Reading a nanobody interface on a Priestia helix-turn-helix regulator

The surface this nanobody covered on its target, a helix-turn-helix transcriptional regulator from Priestia, consisted of the N-terminal loop and two helical stretches, with hydrophobic side chains among charged ones. All structures and outcomes here were predicted by computer, and none was measured.

Target: MKEFKLRGKVVRMARILKSIKGRELADRTGISYRYLSKIELEERSVSVRNEFKLIREFRELGISEAELLALTLIVNYQKSEVQ

Starting nanobody: QVQLVESGGGLVQAGDSLRLSCAASGRTFSINVMAWFRQAPGKEREFVAAINWSGGTTYYADSVRGRFTISKDNAKNTVNLRMNSLKSEDTAIYYCAASELLLLFRPYYSEGYDYWGQGTQVTVSS

This is the structural model for those sequences.
């Protein structure tokens, strides 16, 4: 089965696109601000539990799953990512 | 709120077929995906099958590929699981689950589902 994962770069892009502060997103999701920052820099992986927390909070903030997918496709299309 | 009620479980012999149903009630307009999970004694709950409500796209675990069919009944807000060629390893409690998310990423994880039924027992004897 094909599986599509939420990337930390996409979390950062989506948050900035909606002008949401990192600390605000951390508070909404219950993910510590320090850990969320590492996720966004892709220094830490996103657990399945935290992935669904982020997806649900982005939906409440007006960013749909389809929009997150579109951002992911853009990030993965970059030459350094397409290998 | 959404309530899910499973039915159709029972005792059958290996090779038999069985049909499970899951009826949804309440704020069902918010549901985008419905699924079946199962849990055998001493094992973790595992994904079986899912269906996207609007488009009808289906997903299956590899262990049930070609044997199980998930479908929806538009008139009754019901999802069915037809289980053919049953094996003893299919013995489990089968749970209906529903999600308000589209689950475009990962429909296979229980963390993506908001509502759960109480389960129905399926027992396959040899």
């Amino acid at each position: 089965m094909k599986e599509f994962k939420l990337r930390g770069k996409v979390v950062r892009m989506a948050r900035i696109l909606k002008s949401i502060k990192g600390r605000e997103l951390a508070d909404r999701t219950g993910i510590s601000y320090r850990y969320l920052s590492k996720i966004e820099l892709e220094e830490r992986s996103v657990s399945v539990r935290n992935e669904f927390k982020l997806i649900r909070e982005f939906r409440e903030l007006g960013i749909s799953e389809a929009e997150l997918l579109a951002l992911t496709l853009i990030v993965n299309y970059q030459k350094s990512e397409v290998q | 709120q959404v309530q899910l009620v499973e039915s159709g479980g029972g005792l059958v012999q290996a090779g038999d077929s069985l049909r499970l149903s899951c009826a949804a009630s309440g704020r069902t307009f918010s549901i985008n995906v419905m699924a079946w999970f199962r849990q055998a004694p001493g094992k973790e709950r595992e994904f079986v099958a899912a269906i996207n409500w609007s488009g009808g796209t289906t997903y299956y675990a590899d262990s049930v590929r070609g044997r199980f069919t998930i479908s929806k009944d538009n008139a009754k807000n019901t999802v069915n699981l037809r289980m053919n060629s049953l094996k003893s390893e299919d013995t489990a409690i089968y749970y209906c689950a529903a999600s308000e998310l589209l689950l475009l990423f990962r429909p296979y994880y229980s963390e993506g589902y908001d509502y759960w039924g109480q389960g129905t027992q399926v027992t396959v004897s040899s």

Numbering runs sequentially along each chain, not by an antibody scheme. Initially, binder CDR3 supplied the contacts: Leu101 and Phe105 lay against the target's helices, Arg106 paired with target Glu3 and Glu51, and Asp114 with target Arg56. Each binder mutant was made from, and compared with, the best design so far, which I call the baseline.

My read on tryptophan 53 to arginine with glutamate 100 to aspartate: probably no real difference in predicted affinity. Binder position 53, in CDR2, had no stable contact either way. Asp100 kept the backbone hydrogen bond to target Arg59 and added a salt bridge, without evident benefit. The starting design remained the baseline.

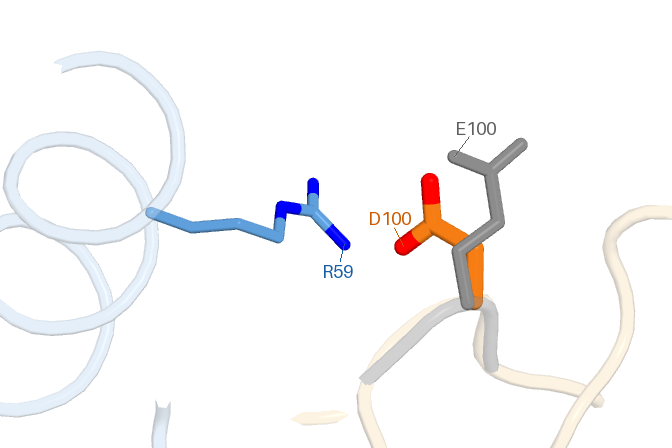
Glutamate 100 to aspartate beside target Arg59, with the old side chain gray, the new one orange and target residues blue. Dashes in these pictures mark polar contacts in a single prediction; the text goes by what most predictions agree on, which may be fewer bonds.

With glycine 55 to aspartate, glutamate 100 to aspartate and tyrosine 108 to lysine, the modelled association improved. Binder Asp100 traded the backbone hydrogen bond to target Arg59 for a salt bridge. Position 108 let go of target Met1, while binder position 55, in CDR2, stayed out of contact. Asp100 had not helped in the previous combination, so I couldn't credit it alone. All three substitutions entered the baseline.

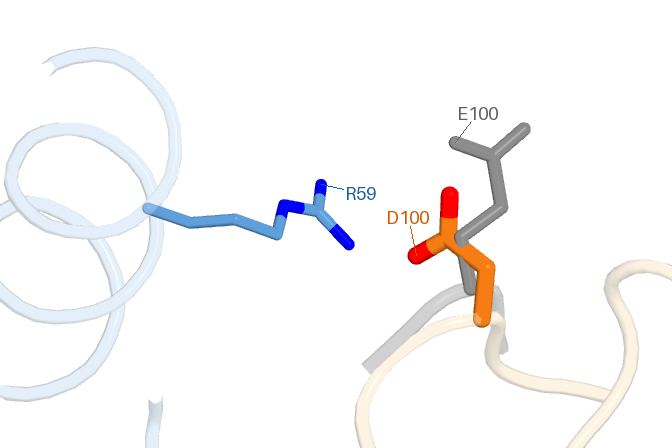
Glutamate 100 to aspartate, with target Arg59.

Next came aspartate 100 to alanine and leucine 104 to histidine, and the predicted hold was far looser. Alanine could not form the salt bridge to target Arg59. Leu104 had rested on target Glu65, Ala66 and Leu69, but the more polar histidine kept only Leu69. Either loss could have mattered, and neither substitution was kept.

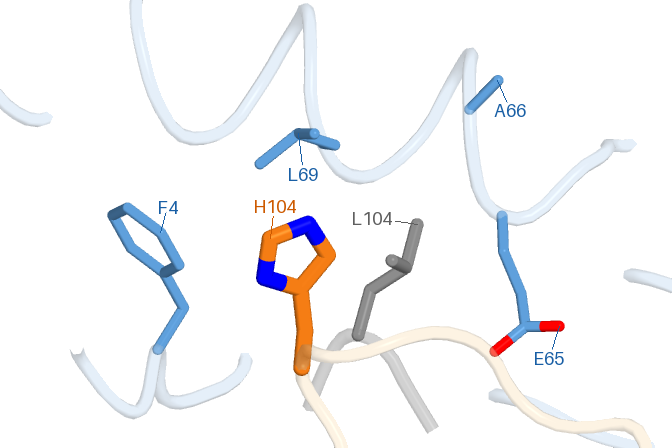
Leucine 104 to histidine, with target Phe4, Glu65, Ala66 and Leu69.

Aspartate 100 to glutamate plus leucine 102 to serine made the binder much less sticky in the model. The longer acid only grazed target Arg59. Ser102 added a hydrogen bond to target Glu65, but neighbouring Leu101 lost target Ile55 and Arg56. The polar gain apparently did not offset the losses, and the baseline stood.

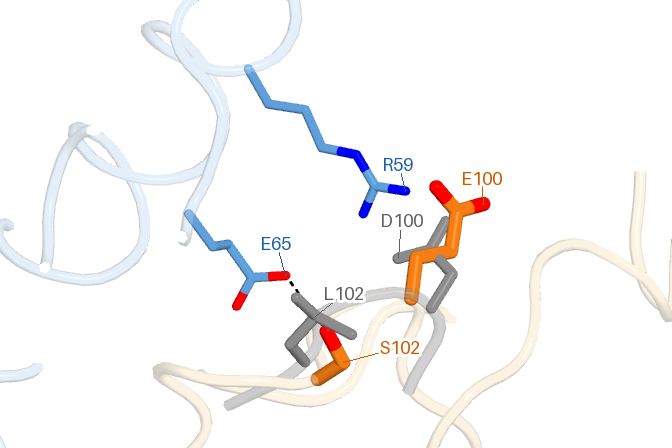
Aspartate 100 to glutamate and leucine 102 to serine, with target Arg59 and Glu65.

The mutant with threonine 58 to tryptophan and arginine 106 to glutamate was predicted to engage far less strongly than the baseline, and no reliable pose emerged. Binder Thr58 had only brushed target Met1, whereas Arg106 had formed salt bridges with target Glu3 and Glu51. I suspected repulsion between acids, though the bulky tryptophan could have contributed. Both were dropped.

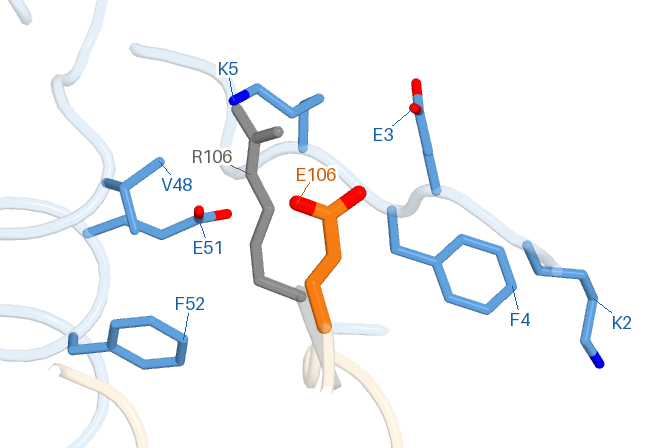
Arginine 106 to glutamate, with target residues including Glu3, Lys5, Glu51 and Phe52.

For leucine 102 to asparagine with phenylalanine 105 to methionine, my read was a large loss of predicted affinity. Asn102 retained the backbone hydrogen bond to target Glu65. Phe105 had spanned target Phe4, Lys5, Leu6, Ile55, Leu68 and Leu69; methionine reached Glu51 but lost Lys5, Leu68 and Leu69. A flexible chain probably filled this site less well than a ring. The baseline stayed.

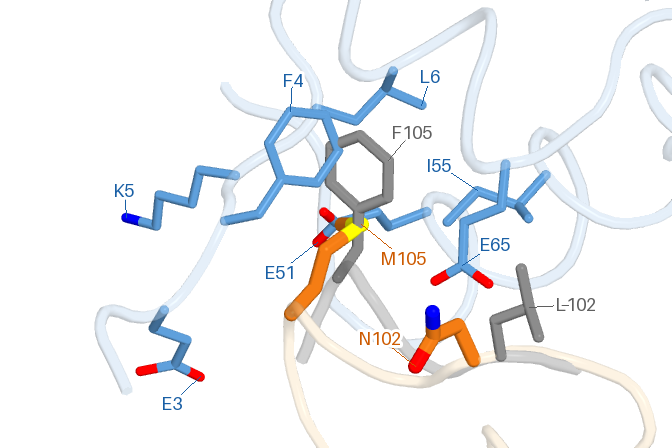
Phenylalanine 105 to methionine and leucine 102 to asparagine, with target residues including Phe4, Leu6, Ile55 and Glu65.

With leucine 104 to serine and tyrosine 113 to glycine, the computed association deteriorated sharply, leaving no trustworthy pose. Serine offered little to cover target Ala66 and Leu69. Tyr113 had hardly contacted target Arg56, but glycine might have loosened CDR3 itself. Neither was carried forward.

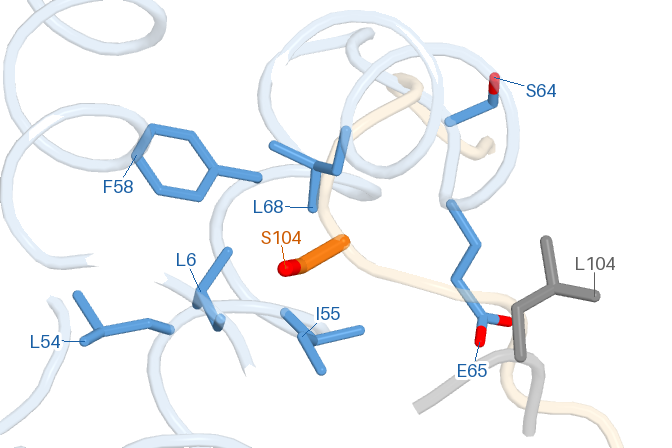
Leucine 104 to serine laid onto the earlier design's pose, with target residues including Ile55, Glu65 and Leu68.

The next substitutions were tyrosine 59 to glutamate, leucine 101 to asparagine and phenylalanine 105 to threonine. The expected hold was much looser, and the binder could not be placed reliably. Binder Tyr59 had touched target Met1, while Leu101 and Phe105 had covered hydrophobic residues including target Phe52, Ile55 and Leu69. Polar replacements probably suited that surface poorly, and all were discarded.

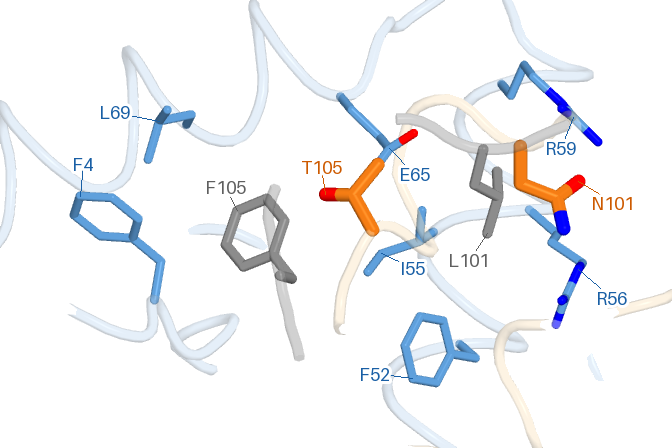
Phenylalanine 105 to threonine and leucine 101 to asparagine laid onto the earlier design's pose, with target residues including Phe4, Phe52 and Ile55.

Leucine 103 to alanine, arginine 106 to aspartate and tyrosine 113 to valine together left the modelled binder far less sticky, without a dependable pose. Leu103 had leaned on target Phe52, and Tyr113 had been peripheral. An acid again replaced the partner of target Glu3 and Glu51, consistent with repulsion but not proof of it. The baseline was unchanged.

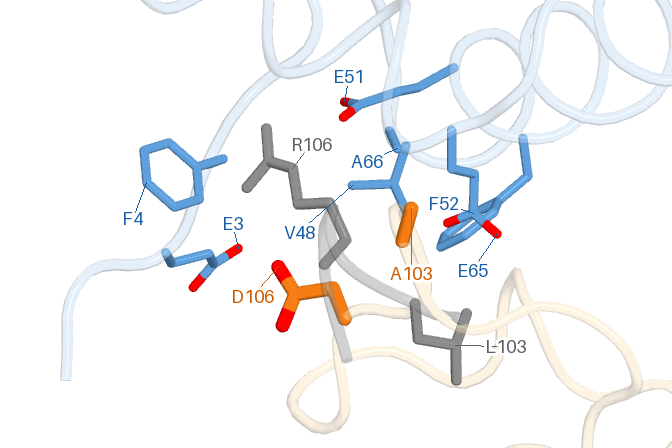
Arginine 106 to aspartate and leucine 103 to alanine laid onto the earlier design's pose, with target residues including Glu3, Glu51 and Phe52.

The mutant carrying leucine 101 to arginine and leucine 102 to arginine was computed to engage much more weakly, with no convincing pose. Although target Glu65 lay nearby, Leu101 had also sat against target Phe52, Ile55, Arg56 and Arg59. Arginine there plausibly sacrificed hydrophobic packing and met like charges. Both leucines stayed.

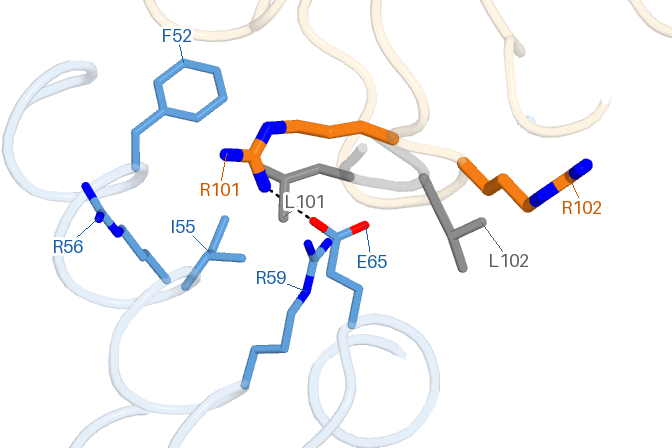
Leucine 101 to arginine and leucine 102 to arginine, with target Phe52, Ile55, Arg56, Arg59 and Glu65.

My read on aspartate 100 to lysine with leucine 104 to serine: probably a large drop in predicted affinity. Lysine replaced the salt bridge to target Arg59 with a glancing contact between like charges. Ser104 made backbone hydrogen bonds to target Phe4 and Glu65 but lost the leucine's packing. Neither was adopted.

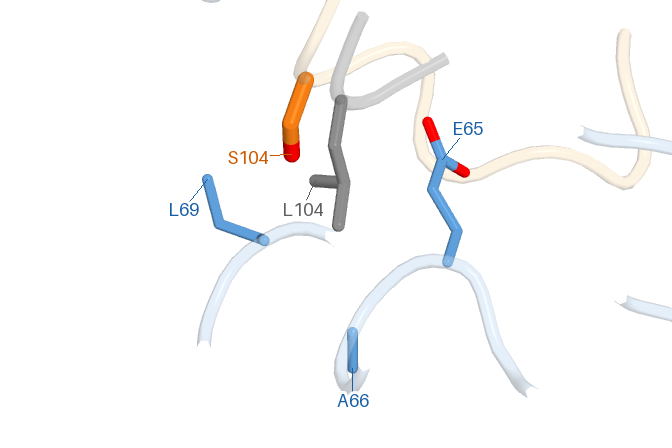
Leucine 104 to serine, with target Glu65, Ala66 and Leu69.

With aspartate 100 to glutamate, leucine 104 to phenylalanine and lysine 108 to tyrosine, the predicted association worsened greatly. Glu100 maintained a salt bridge to target Arg59, and Tyr108 skimmed target Met1 and Glu3. Phe104 preserved the leucine's packing but lost its backbone hydrogen bond to target Glu65. These modest differences did not explain so large a fall, and the baseline remained.

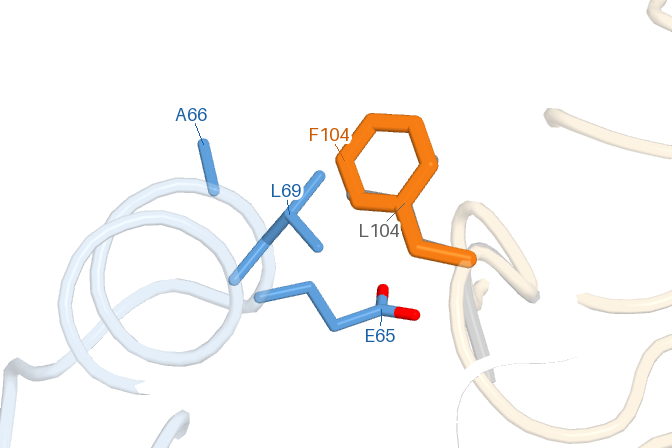
Leucine 104 to phenylalanine, with target Glu65, Ala66 and Leu69.

Then came aspartate 100 to serine, leucine 104 to phenylalanine and glutamate 111 to aspartate, for a looser predicted hold. Ser100 offered target Arg59 a hydrogen bond in place of a salt bridge, Phe104 behaved as before, and the shorter Asp111 lost target Arg49. The decline was milder than the previous one, but this mutant was also set aside.

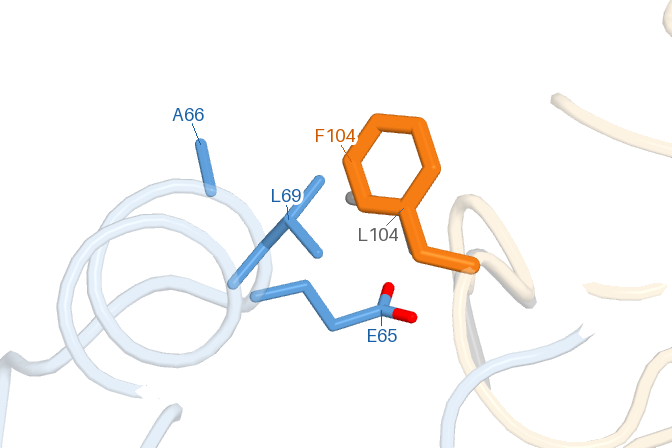
Leucine 104 to phenylalanine beside target Glu65, Ala66 and Leu69.

Serine 30 to isoleucine with leucine 104 to tyrosine made the binder stickier in the prediction. Binder position 30, in CDR1, had no lasting contact before or after. Tyr104 still covered target Glu65, Ala66 and Leu69, and its backbone now bonded to that of target Phe4 rather than to Glu65. Binder Pro107 gained target Glu3 as Arg106 lost that salt bridge. Tyrosine seemed the likelier contributor, though it was not tested alone. Both joined the baseline.

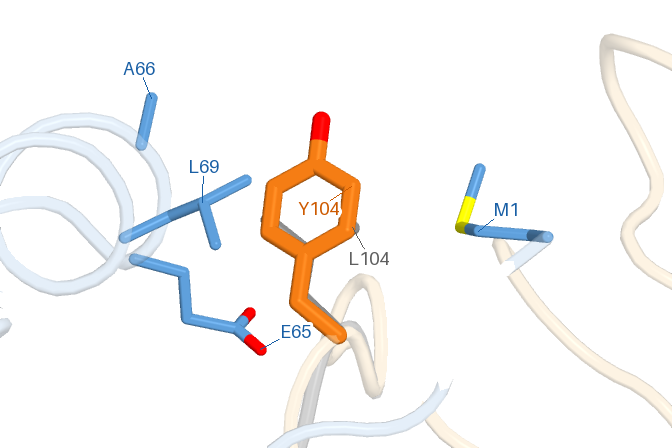
Leucine 104 to tyrosine, with target Met1, Glu65, Ala66 and Leu69.

The mutant with tyrosine 59 to arginine, tyrosine 104 to phenylalanine and lysine 108 to arginine engaged far less strongly than this baseline in the model. Binder Arg59 gained a salt bridge to target Glu3, while position 108 lost the one lysine had made in the baseline. Phe104 moved into the site Phe105 had occupied, and Leu103 took over the backbone bond to target Phe4, suggesting the loop had slipped by one residue. None was retained.

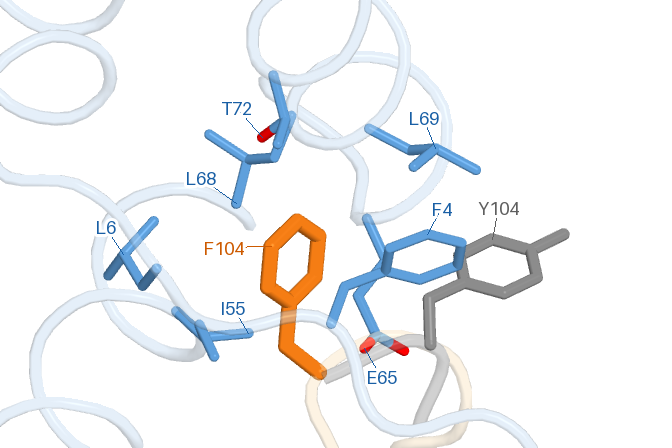
Tyrosine 104 to phenylalanine, with target residues including Phe4, Leu6, Ile55, Leu68 and Leu69.

For tyrosine 104 to phenylalanine with arginine 106 to isoleucine, I read a steep loss of predicted affinity, with no credible pose. Isoleucine could not reproduce the salt bridge to target Glu51, so even an uncharged replacement accompanied a decline. The missing tyrosine hydroxyl could also have mattered. The baseline held.

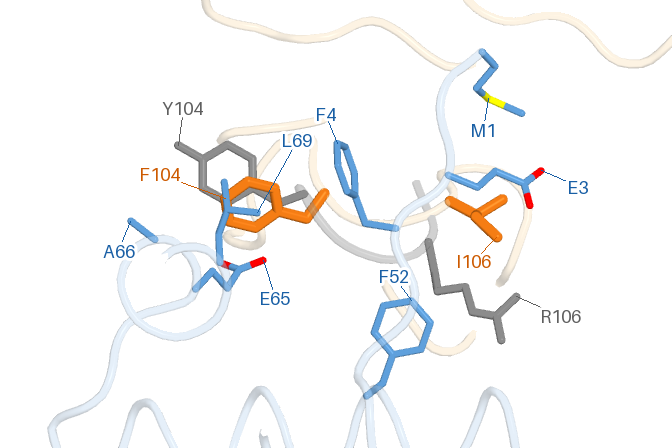
Tyrosine 104 to phenylalanine and arginine 106 to isoleucine, with target residues including Phe4, Phe52, Glu65 and Leu69.

With threonine 57 to asparagine, phenylalanine 105 to tyrosine and glycine 112 to glutamate, the modelled association deteriorated badly and the pose shifted. Binder position 57 lost target Met1, and Glu112 picked up target Phe52. Tyr105 left the hydrophobic site and merely grazed target Met1, perhaps because its hydroxyl was hard to bury. All three were dropped.

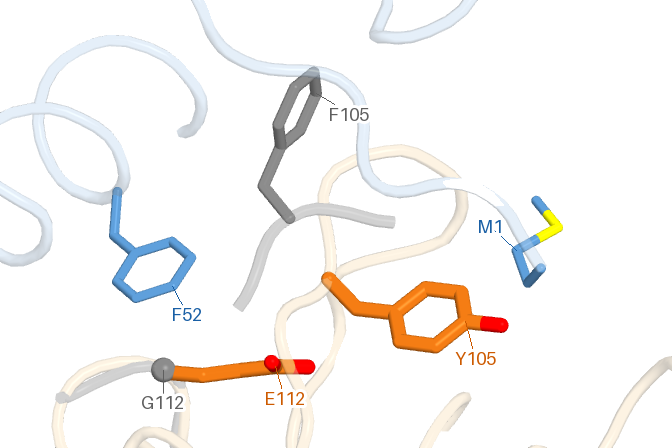
Phenylalanine 105 to tyrosine and glycine 112 to glutamate, with the old binder laid onto the new pose beside target Met1 and Phe52.

The pairing of tyrosine 104 to alanine with tyrosine 109 to valine gave a much looser computed hold. Val109 kept target Val48 and added Phe52, but Ala104 lost the ring's packing, and both 104 and 106 lost their backbone bonds to target Phe4. Bulk at 104 probably helped seat the loop. Neither was kept.

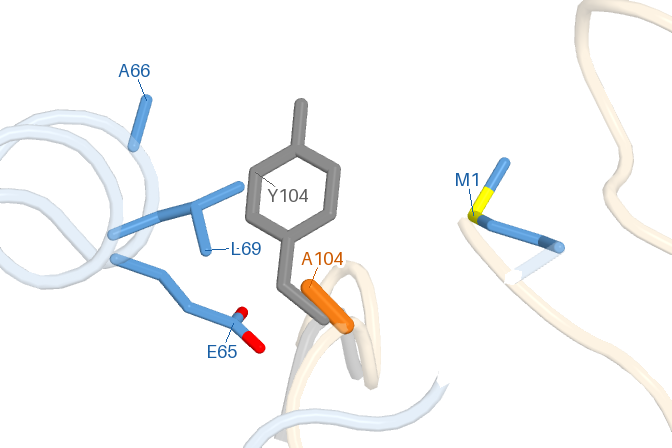
Tyrosine 104 to alanine, with target Met1, Glu65, Ala66 and Leu69.

The best design overall carried Ile30, Asp55, Asp100, Tyr104 and Lys108. It was predicted to bind far better than the start, with moderate confidence in its interface.

Its sequence: QVQLVESGGGLVQAGDSLRLSCAASGRTFIINVMAWFRQAPGKEREFVAAINWSDGTTYYADSVRGRFTISKDNAKNTVNLRMNSLKSEDTAIYYCAASDLLLYFRPKYSEGYDYWGQGTQVTVSS

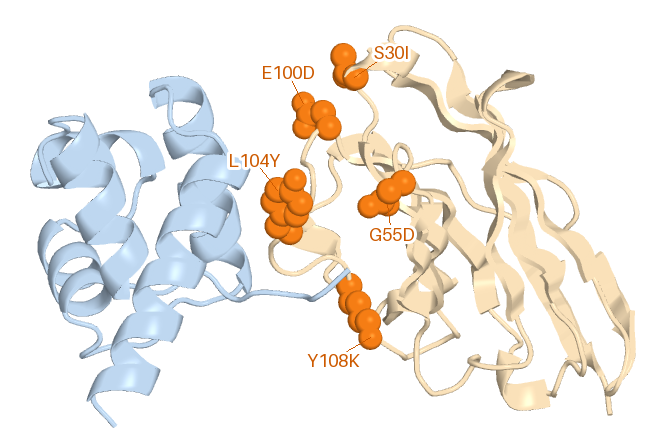
The whole final complex, with the target pale blue, the binder pale orange and side chains differing from the start as orange spheres.

Since substitutions always came in groups, the preferences at single positions are inferences. The predictions favored a hydrophobic CDR3 core: leucines at 101 to 103 along target Phe52, Ile55 and Glu65, tyrosine at 104 over target Ala66 and Leu69, and phenylalanine at 105 among target Phe4, Leu6, Ile55 and Leu68. Backbone hydrogen bonds to target Phe4 and Glu65 accompanied that packing.

Around the core, they favored complementary charges: Asp100 for target Arg59, Arg106 for target Glu51, Lys108 for target Glu3 and the unvaried Asp114 for target Arg56. They disfavored mutants that shrank the core side chains, put charges among them, replaced Phe105, or removed or reversed the charge at 100 or 106. Even phenylalanine at 104 appeared only in mutants that fell behind, so a similar shape was no guarantee.